# Nanobody replacements against an OsmC family protein

The target is an OsmC family protein from Lapidilactobacillus.

Target sequence: METLTFNQTANGLQNTQTETWTFKRGVGYAPVQALVSATAVCESYVYQEILTNSKINYTFEKTVVSYEREETGHVNPIKSMSVTFYLKGVPAEKQGLATRALRLVQANCPVSQSLNPNIQISETIIFDD

Starting nanobody, numbered sequentially: QVQLQESGGGLVQAGGSLRLSCAASGRTDDSVAMGWFRQAPGKEREFVAAVGLLLDRTYYADSVKGRFTISRDNAKNTVFLQMNSLKPEDTAVYYCAGDLGIYRQPSPDDVDYWGKGTQVTVSS

Structure prediction before any mutation:
């Protein structure tokens, strides 16, 4: 299992492990990491759109994505992704709705929609007050 | 507790139209989506259409795109399914589905509340 973390900054979601857009081996993104990163960030923007349209107050802290690859064969495609959103400042009475809103993220994310249906994608939220 | 009541099913000739309604009652303030599934005899229950309540977006199975339209009445917690250009293959019991998850492939396992169903029969 490998994990990528994206902190919300003034310049958007930023990977904690690299600040460069490069695919040079050993520097920046591996191609699989770029696909995982695009998925996690797309879902983060969709989730925030849903929360904003629902009038839920929040501060977006970070996104953490963990992924597994198939271990058999030579190609080892992505098997699964687990995307976790960390929010601050969500009122207690709105946390139930914010959690249920996760059920709309994949349908509204063009990156998730473009992936092979066999890749299992799941979303969770942590209220990190 | 949410309760769902369907209406509008019946017998119609191929090429015809029907409009289904589903009224939701009880606590609906945490609902994020409502929609329709259908089940033909001997088949598994399959997704038809849904409306996302938080983004007000609609979703359709490929088999019904362009023929069916889902809509809602916000004031009455009611969703509608307008079914046009009906085919014999559309014959099924249609179930209202409440508070469903709309993932990349909508599934009956992601539905919290079901209606009792309404029969739609499309004759040749």
């Amino acid at each position: 299992m490998e994990t990528l973390t994206f902190n919300q900054t003034a310049n958007g979601l930023q990977n904690t492990q690299t600040e460069t857009w490069t695919f040079k081996r050993g520097v920046g993104y591996a191609p699989v990491q770029a696909l995982v990163s695009a998925t996690a960030v797309c879902e983060s923007y969709v989730y925030q759109e849903i929360l904003t349209n629902s009038k839920i107050n929040y501060t977006f802290e970070k996104t953490v994505v963990s992924y597994e690859r198939e271990e058999t064969g030579h190609v080892n495609p992505i098997k699964s992704m687990s995307v976790t959103f960390y929010l601050k400042g969500v009122p207690a009475e709105k946390q139930g709705l914010a959690t249920r809103a996760l059920r709309l993220v994949q349908a509204n994310c063009p990156v998730s929609q473009s992936l092979n249906p066999n890749i299992q994608i799941s979303e969770t939220i942590i209220f990190d007050d | 507790q949410v309760q769902l009541q369907e209406s509008g099913g019946g017998l119609v000739q191929a090429g015809g139209s029907l409009r289904l309604s589903c009224a939701a009652s009880g606590r609906t303030d945490d609902s994020v989506a409502m929609g329709w599934f259908r089940q033909a005899p001997g088949k598994e229950r399959e997704f038809v259409a849904a409306v996302g309540l938080l983004l007000d977006r609609t979703y359709y199975a490929d088999s019904v795109k362009g023929r069916f339209t889902i809509s809602r009445d916000n004031a009455k917690n009611t969703v509608f399914l307008q079914m046009n250009s009906l085919k014999p293959e559309d014959t099924a019991v249609y179930y209202c589905a409440g508070d469903l998850g709309i993932y990349r492939q909508p599934s009956p396992d992601d539905v919290d509340y079901w209606g009792k169903g309404t029969q739609v029969t499309v004759s040749s």

All structures and binding effects here are computed predictions rather than laboratory measurements.

## Y59F, I102L and R104L

Are Y59F in CDR2 and I102L and R104L in CDR3 predicted to strengthen or weaken binding?

Result: Predicted to strengthen it, so this becomes the working design.

Binder Phe59 still lies against target Ala107 but lacks the hydroxyl that bonded to Asn108. Binder Leu102 keeps its backbone hydrogen bonds to target Arg103 and Ala107. Binder Arg104 bonded to target backbone from Ser112 to Ile119; leucine instead packs against Gln106, Ser112 and Gln113, its backbone bonding to Gln106. Nonpolar packing may suit this patch, though no single replacement can be credited.

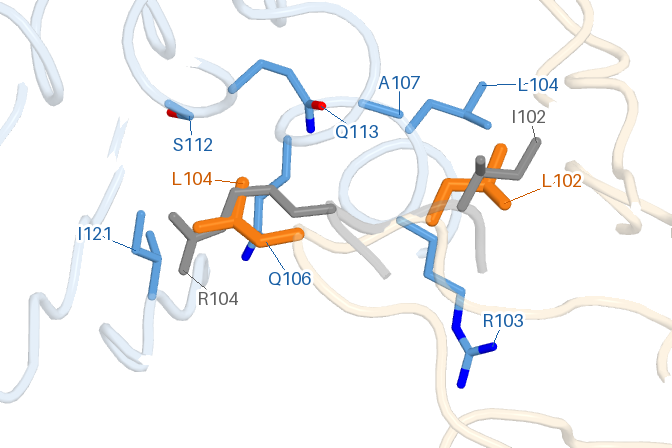
R104L and I102L near target Arg103, Gln106, Ala107 and Gln113, with old side chains gray, new ones orange and target residues blue. The close-ups each come from a single predicted structure, whose polar contacts are dashed; the text follows the consensus of the predictions, so the two can differ.

## V32Y, R57T and G101Y

Would V32Y in CDR1, R57T in CDR2 and G101Y in CDR3 make binding weaker or stronger?

Result: Much weaker, most likely.

No reliable bound arrangement emerges. Binder Val32 rested against target Arg100, Arg103 and Leu104, binder Arg57 bonded to target Asn108, and binder Gly101 only grazed target Arg103. The tyrosines may crowd this helix, and threonine may be too short to reach Asn108.

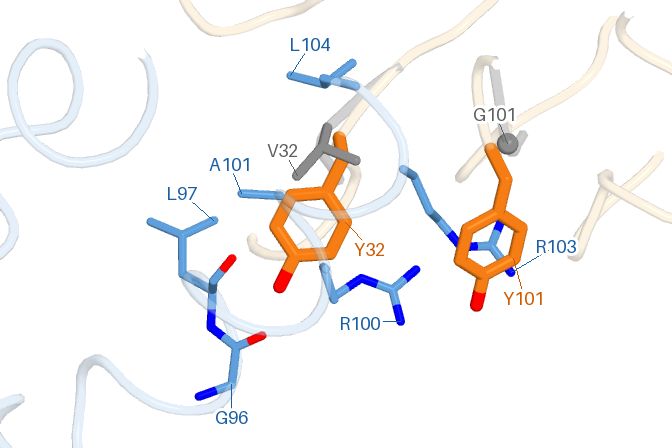
V32Y and G101Y laid onto the earlier pose, beside target Arg100, Arg103 and Leu104.

## F59W, G101D and L102D

Does a candidate with F59W, G101D and L102D show enhanced affinity over the working design?

Result: No, predicted affinity is greatly diminished.

The model cannot place it with confidence. Although target Arg103 is nearby, aspartate at binder position 102 puts charge where leucine covered target Leu104, which is probably costly. Aspartate at 101 or the larger ring at 59 could also contribute.

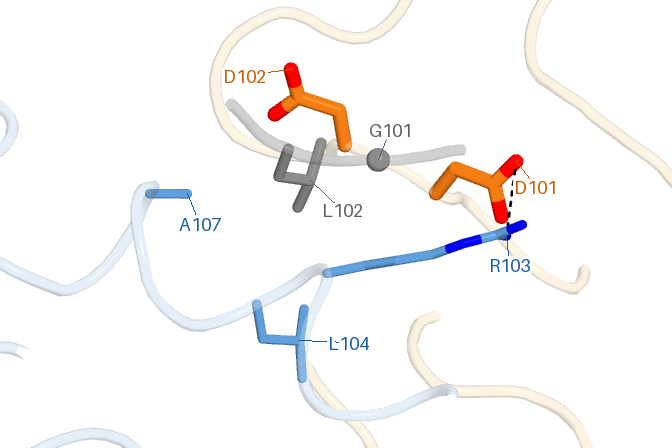
L102D and G101D with target Arg103, Leu104 and Ala107.

## D30S, S31L and Q105R

Are D30S and S31L in CDR1, with Q105R in CDR3, likely to strengthen binding?

Result: Yes, likely, and all three enter the working design.

Binder Ser30 keeps the backbone hydrogen bond to target Arg100, while position 31 makes no lasting contact before or after. Binder Arg105, like glutamine, touches target Pro117 and bonds to Asn118, but loses the bond to Pro117's backbone. These contacts do not explain the gain.

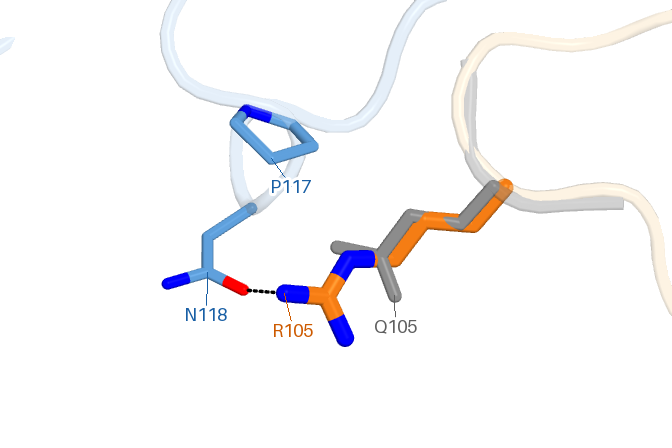
Q105R beside target Pro117 and Asn118.

## Y103K

Is Y103K in CDR3 predicted to strengthen or weaken binding?

Result: Predicted to weaken it.

Binder Tyr103 lies against target Arg103 and Gln106, whereas lysine retains only Gln106. A flat aromatic ring probably suits the arginine better than another positive charge does.

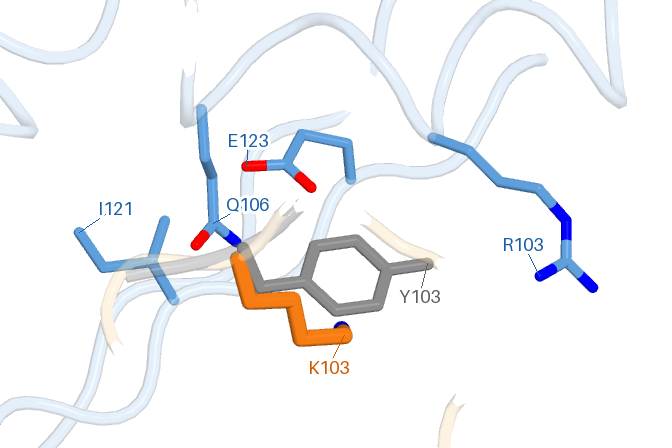
Y103K with target Arg103, Gln106 and Glu123.

## L54R, F59I and L102F

Would L54R in CDR2, with F59I and L102F, bind more weakly or more strongly than the working design?

Result: Far more weakly, most likely.

No dependable complex is predicted. Binder Leu54 sat among target Ile50, Ala101 and Leu104, a nonpolar patch that seems a poor home for arginine. Losing the ring at binder position 59 or adding one at 102 may also hurt.

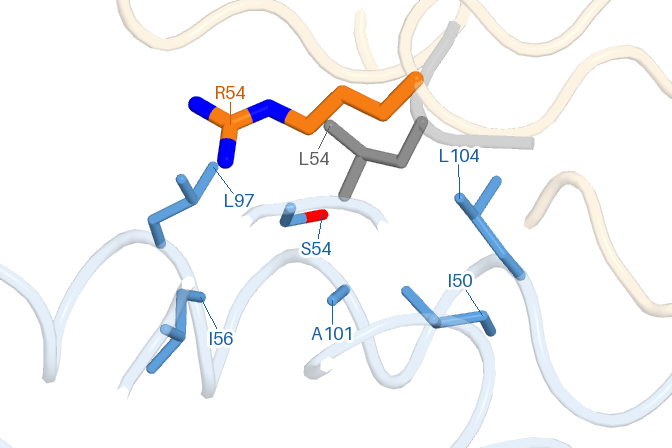
L54R laid onto the earlier pose, near target Ile50, Ala101 and Leu104.

## L54Y, R57K and R105Y

Do L54Y, R57K and R105Y together enhance affinity?

Result: No, computed affinity falls sharply.

The binder's placement becomes uncertain. Tyrosine may be too bulky for Leu54's niche, and lysine may not reproduce binder Arg57's salt bridge to target Glu49 and hydrogen bond to Asn108. R105Y also alters the residue facing target Pro117, so the cause is unresolved.

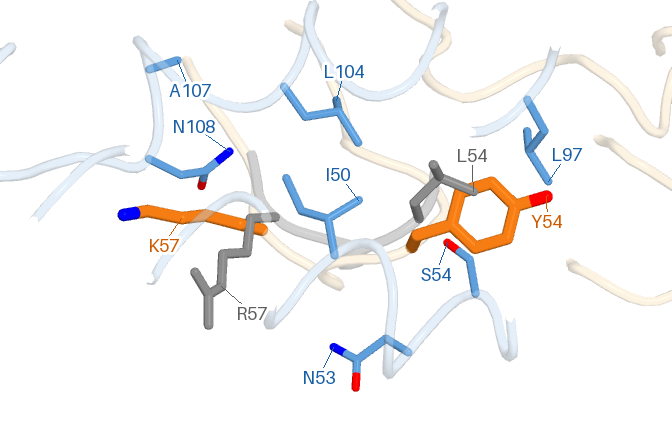
L54Y and R57K with target Ile50, Asn53, Leu104 and Asn108.

## V32L

Is V32L likely to strengthen binding?

Result: No, it probably weakens it greatly.

Binder Val32 fits against target Arg100 and Leu104. Leucine is also nonpolar and only one carbon larger, yet yields no convincing bound structure. The site appears to have strict limits on size or shape.

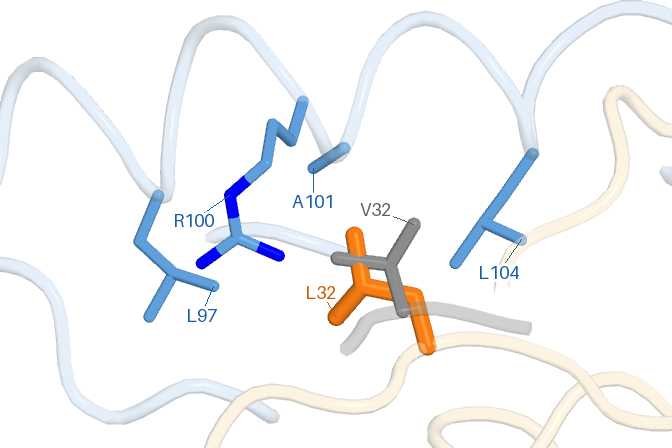
V32L beside target Arg100, Ala101 and Leu104.

## R105Q

Is R105Q predicted to strengthen or weaken binding?

Result: Neither; predicted binding stays about the same, and the working design keeps arginine.

Glutamine preserves the contacts with target Pro117 and Asn118 and regains the bond to Pro117's backbone. Charge seems unnecessary here, suggesting that the earlier gain came from D30S, S31L or both.

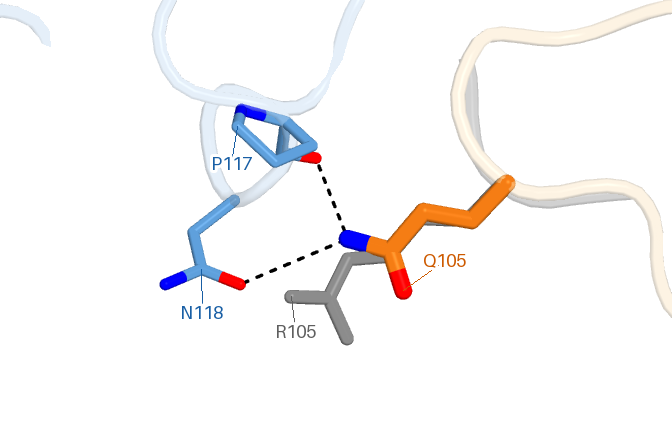
R105Q beside target Pro117 and Asn118.

## L54I

Would L54I make binding weaker or stronger?

Result: Stronger, most likely, so it joins the working design.

Like leucine, binder Ile54 touches target Ile50 and Leu104. It gives up contact with Ala101 and packs against Asn53 in place of a backbone hydrogen bond. With size and nonpolar character unchanged, its branching may simply fit better between these helical surfaces.

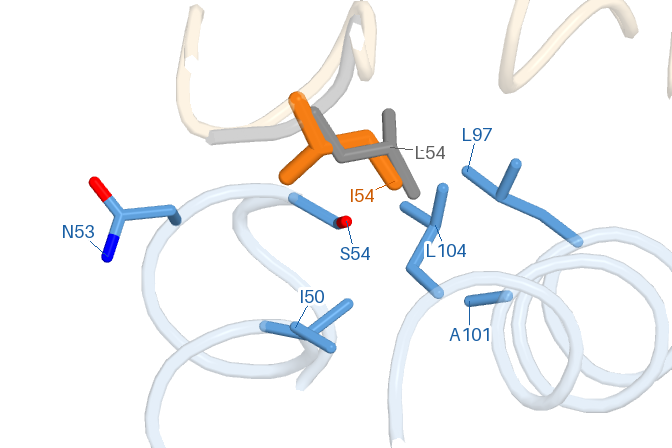
L54I among target Ile50, Asn53, Ala101 and Leu104.

## F59M

Does F59M enhance affinity over the working design?

Result: No, modelled affinity is greatly diminished.

Methionine still touches target Ala107, but nearby binder Arg57 shifts toward Ala107, losing its salt bridge to target Glu49 and its hydrogen bond to Asn108. The rigid ring may help position that arginine in a way a flexible chain cannot.

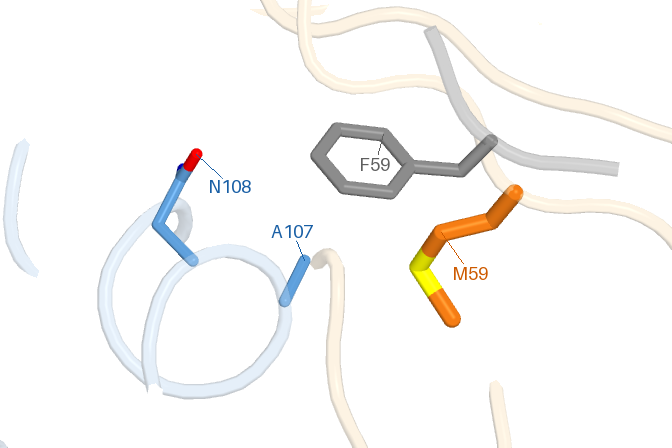
F59M next to target Ala107 and Asn108.

## V32A, F59Y and L100I

Are V32A and F59Y, with L100I in CDR3, likely to strengthen binding?

Result: No, they probably weaken it considerably.

Binder Tyr59 regains its hydrogen bond to target Asn108, and binder position 100 still just brushes target Arg103. However, binder Ala32 no longer reaches target Arg100, and binder Leu102 slips off target Leu104. Lost packing is a plausible cause, though no replacement is isolated.

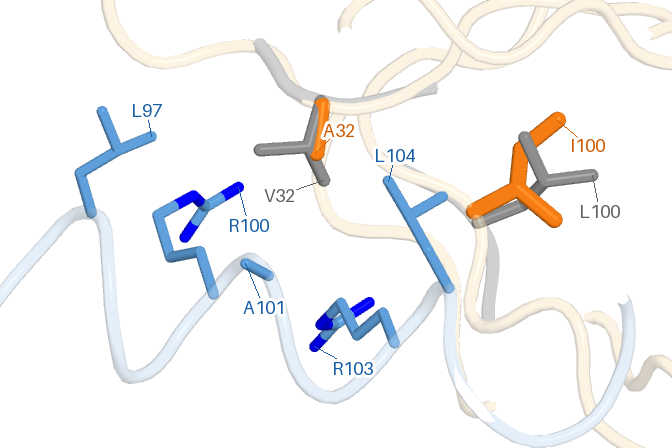
V32A and L100I near target Arg100, Arg103 and Leu104.

## Y103V

Is Y103V predicted to strengthen or weaken binding?

Result: Predicted to weaken it greatly.

Valine, like lysine, keeps target Gln106 but loses target Arg103. Since valine is uncharged, repulsion cannot explain both outcomes; the broad face of the binder's tyrosine is probably what matters.

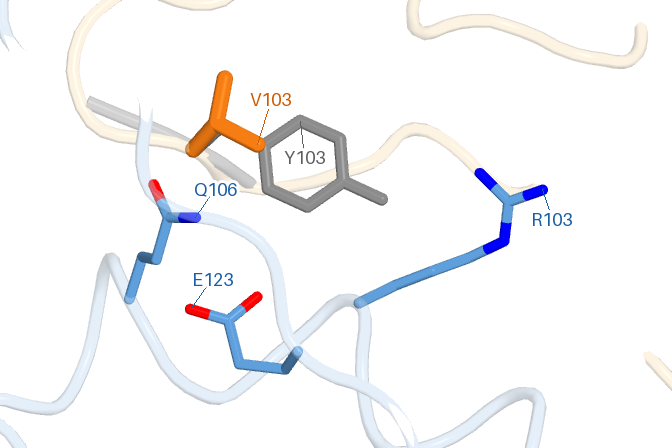
Y103V with target Arg103, Gln106 and Glu123.

## L104Q

Would L104Q make binding weaker or stronger?

Result: Weaker, most likely.

In the working design, binder Leu104 nestles against target Ser112, Gln113, Pro117 and Ile121. Glutamine exchanges that packing for hydrogen bonds to the backbone of target Ser112 and Leu115. Such bonds must compete with water and apparently do not repay the loss.

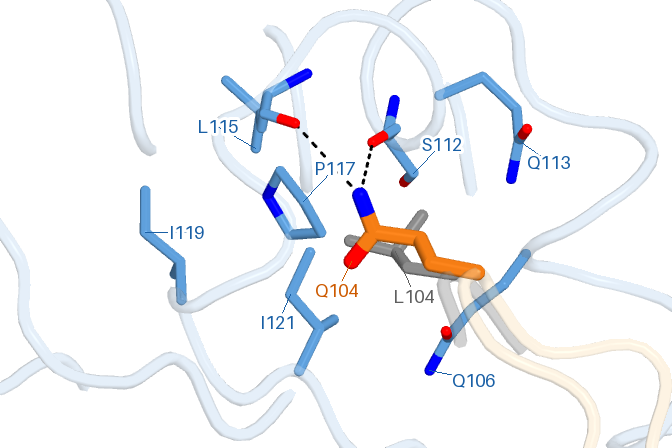
L104Q among target Ser112, Gln113, Leu115, Pro117 and Ile121.

## G52F, F59S and L102Q

Does G52F in CDR2, with F59S and L102Q, enhance affinity?

Result: No, expected affinity drops steeply.

The model finds no trustworthy placement. Binder Gly52 lies at the edge of target Leu104, perhaps leaving no room for a ring. Serine at binder position 59 and glutamine at 102 also replace nonpolar groups that faced target Ala107 and Leu104, respectively. Any of these could be responsible.

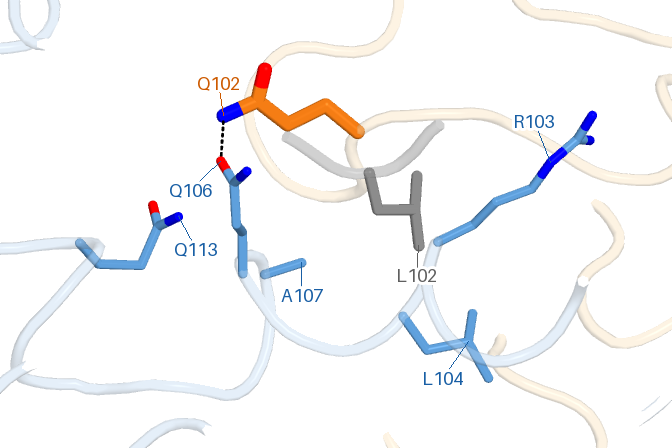
L102Q near target Arg103, Leu104 and Ala107.

## What the predictions favor

The best design carries D30S, S31L, L54I, Y59F, I102L, R104L and Q105R. It is predicted to bind far better than the start, with moderate confidence in its interface.

Final sequence: QVQLQESGGGLVQAGGSLRLSCAASGRTDSLVAMGWFRQAPGKEREFVAAVGLILDRTFYADSVKGRFTISRDNAKNTVFLQMNSLKPEDTAVYYCAGDLGLYLRPSPDDVDYWGKGTQVTVSS

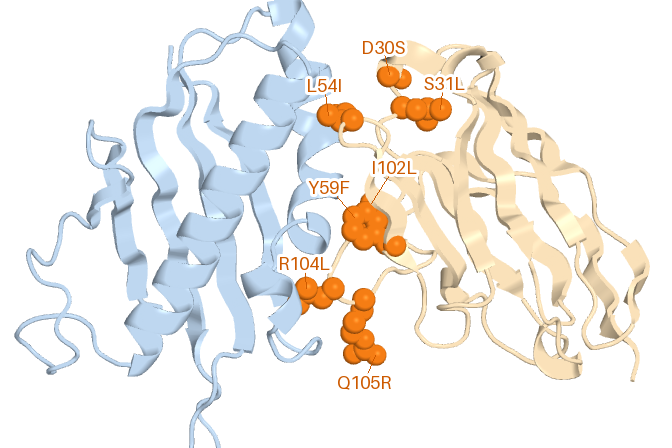
The final complex, with the target pale blue, the binder pale orange and side chains that differ from the start as orange spheres.

The predictions favor closely fitted nonpolar side chains around target Ile50 and Leu104, supplied by binder Val32, Ile54, Leu55 and Leu102. They favor aromatic rings at binder position 59, over target Ala107, and at 103, against target Arg103 and Gln106. Binder position 104 prefers leucine to glutamine beside target Pro117 and Ile121, while 105 accepts arginine or glutamine.

Polar contacts complete the modelled interface, though their individual value is untested. Binder Arg57 pairs with target Glu49 and Asn108, binder Asp112 pairs with target Arg103, and the backbone of binder Leu102 bonds to the target helix.

The predictions argue against enlarging binder Val32, removing either ring, or trading Leu104's packing for hydrogen bonds. Less certainly, because these replacements came only in combinations, they discourage bulk at binder positions 52, 54 and 101 and polar side chains at 102.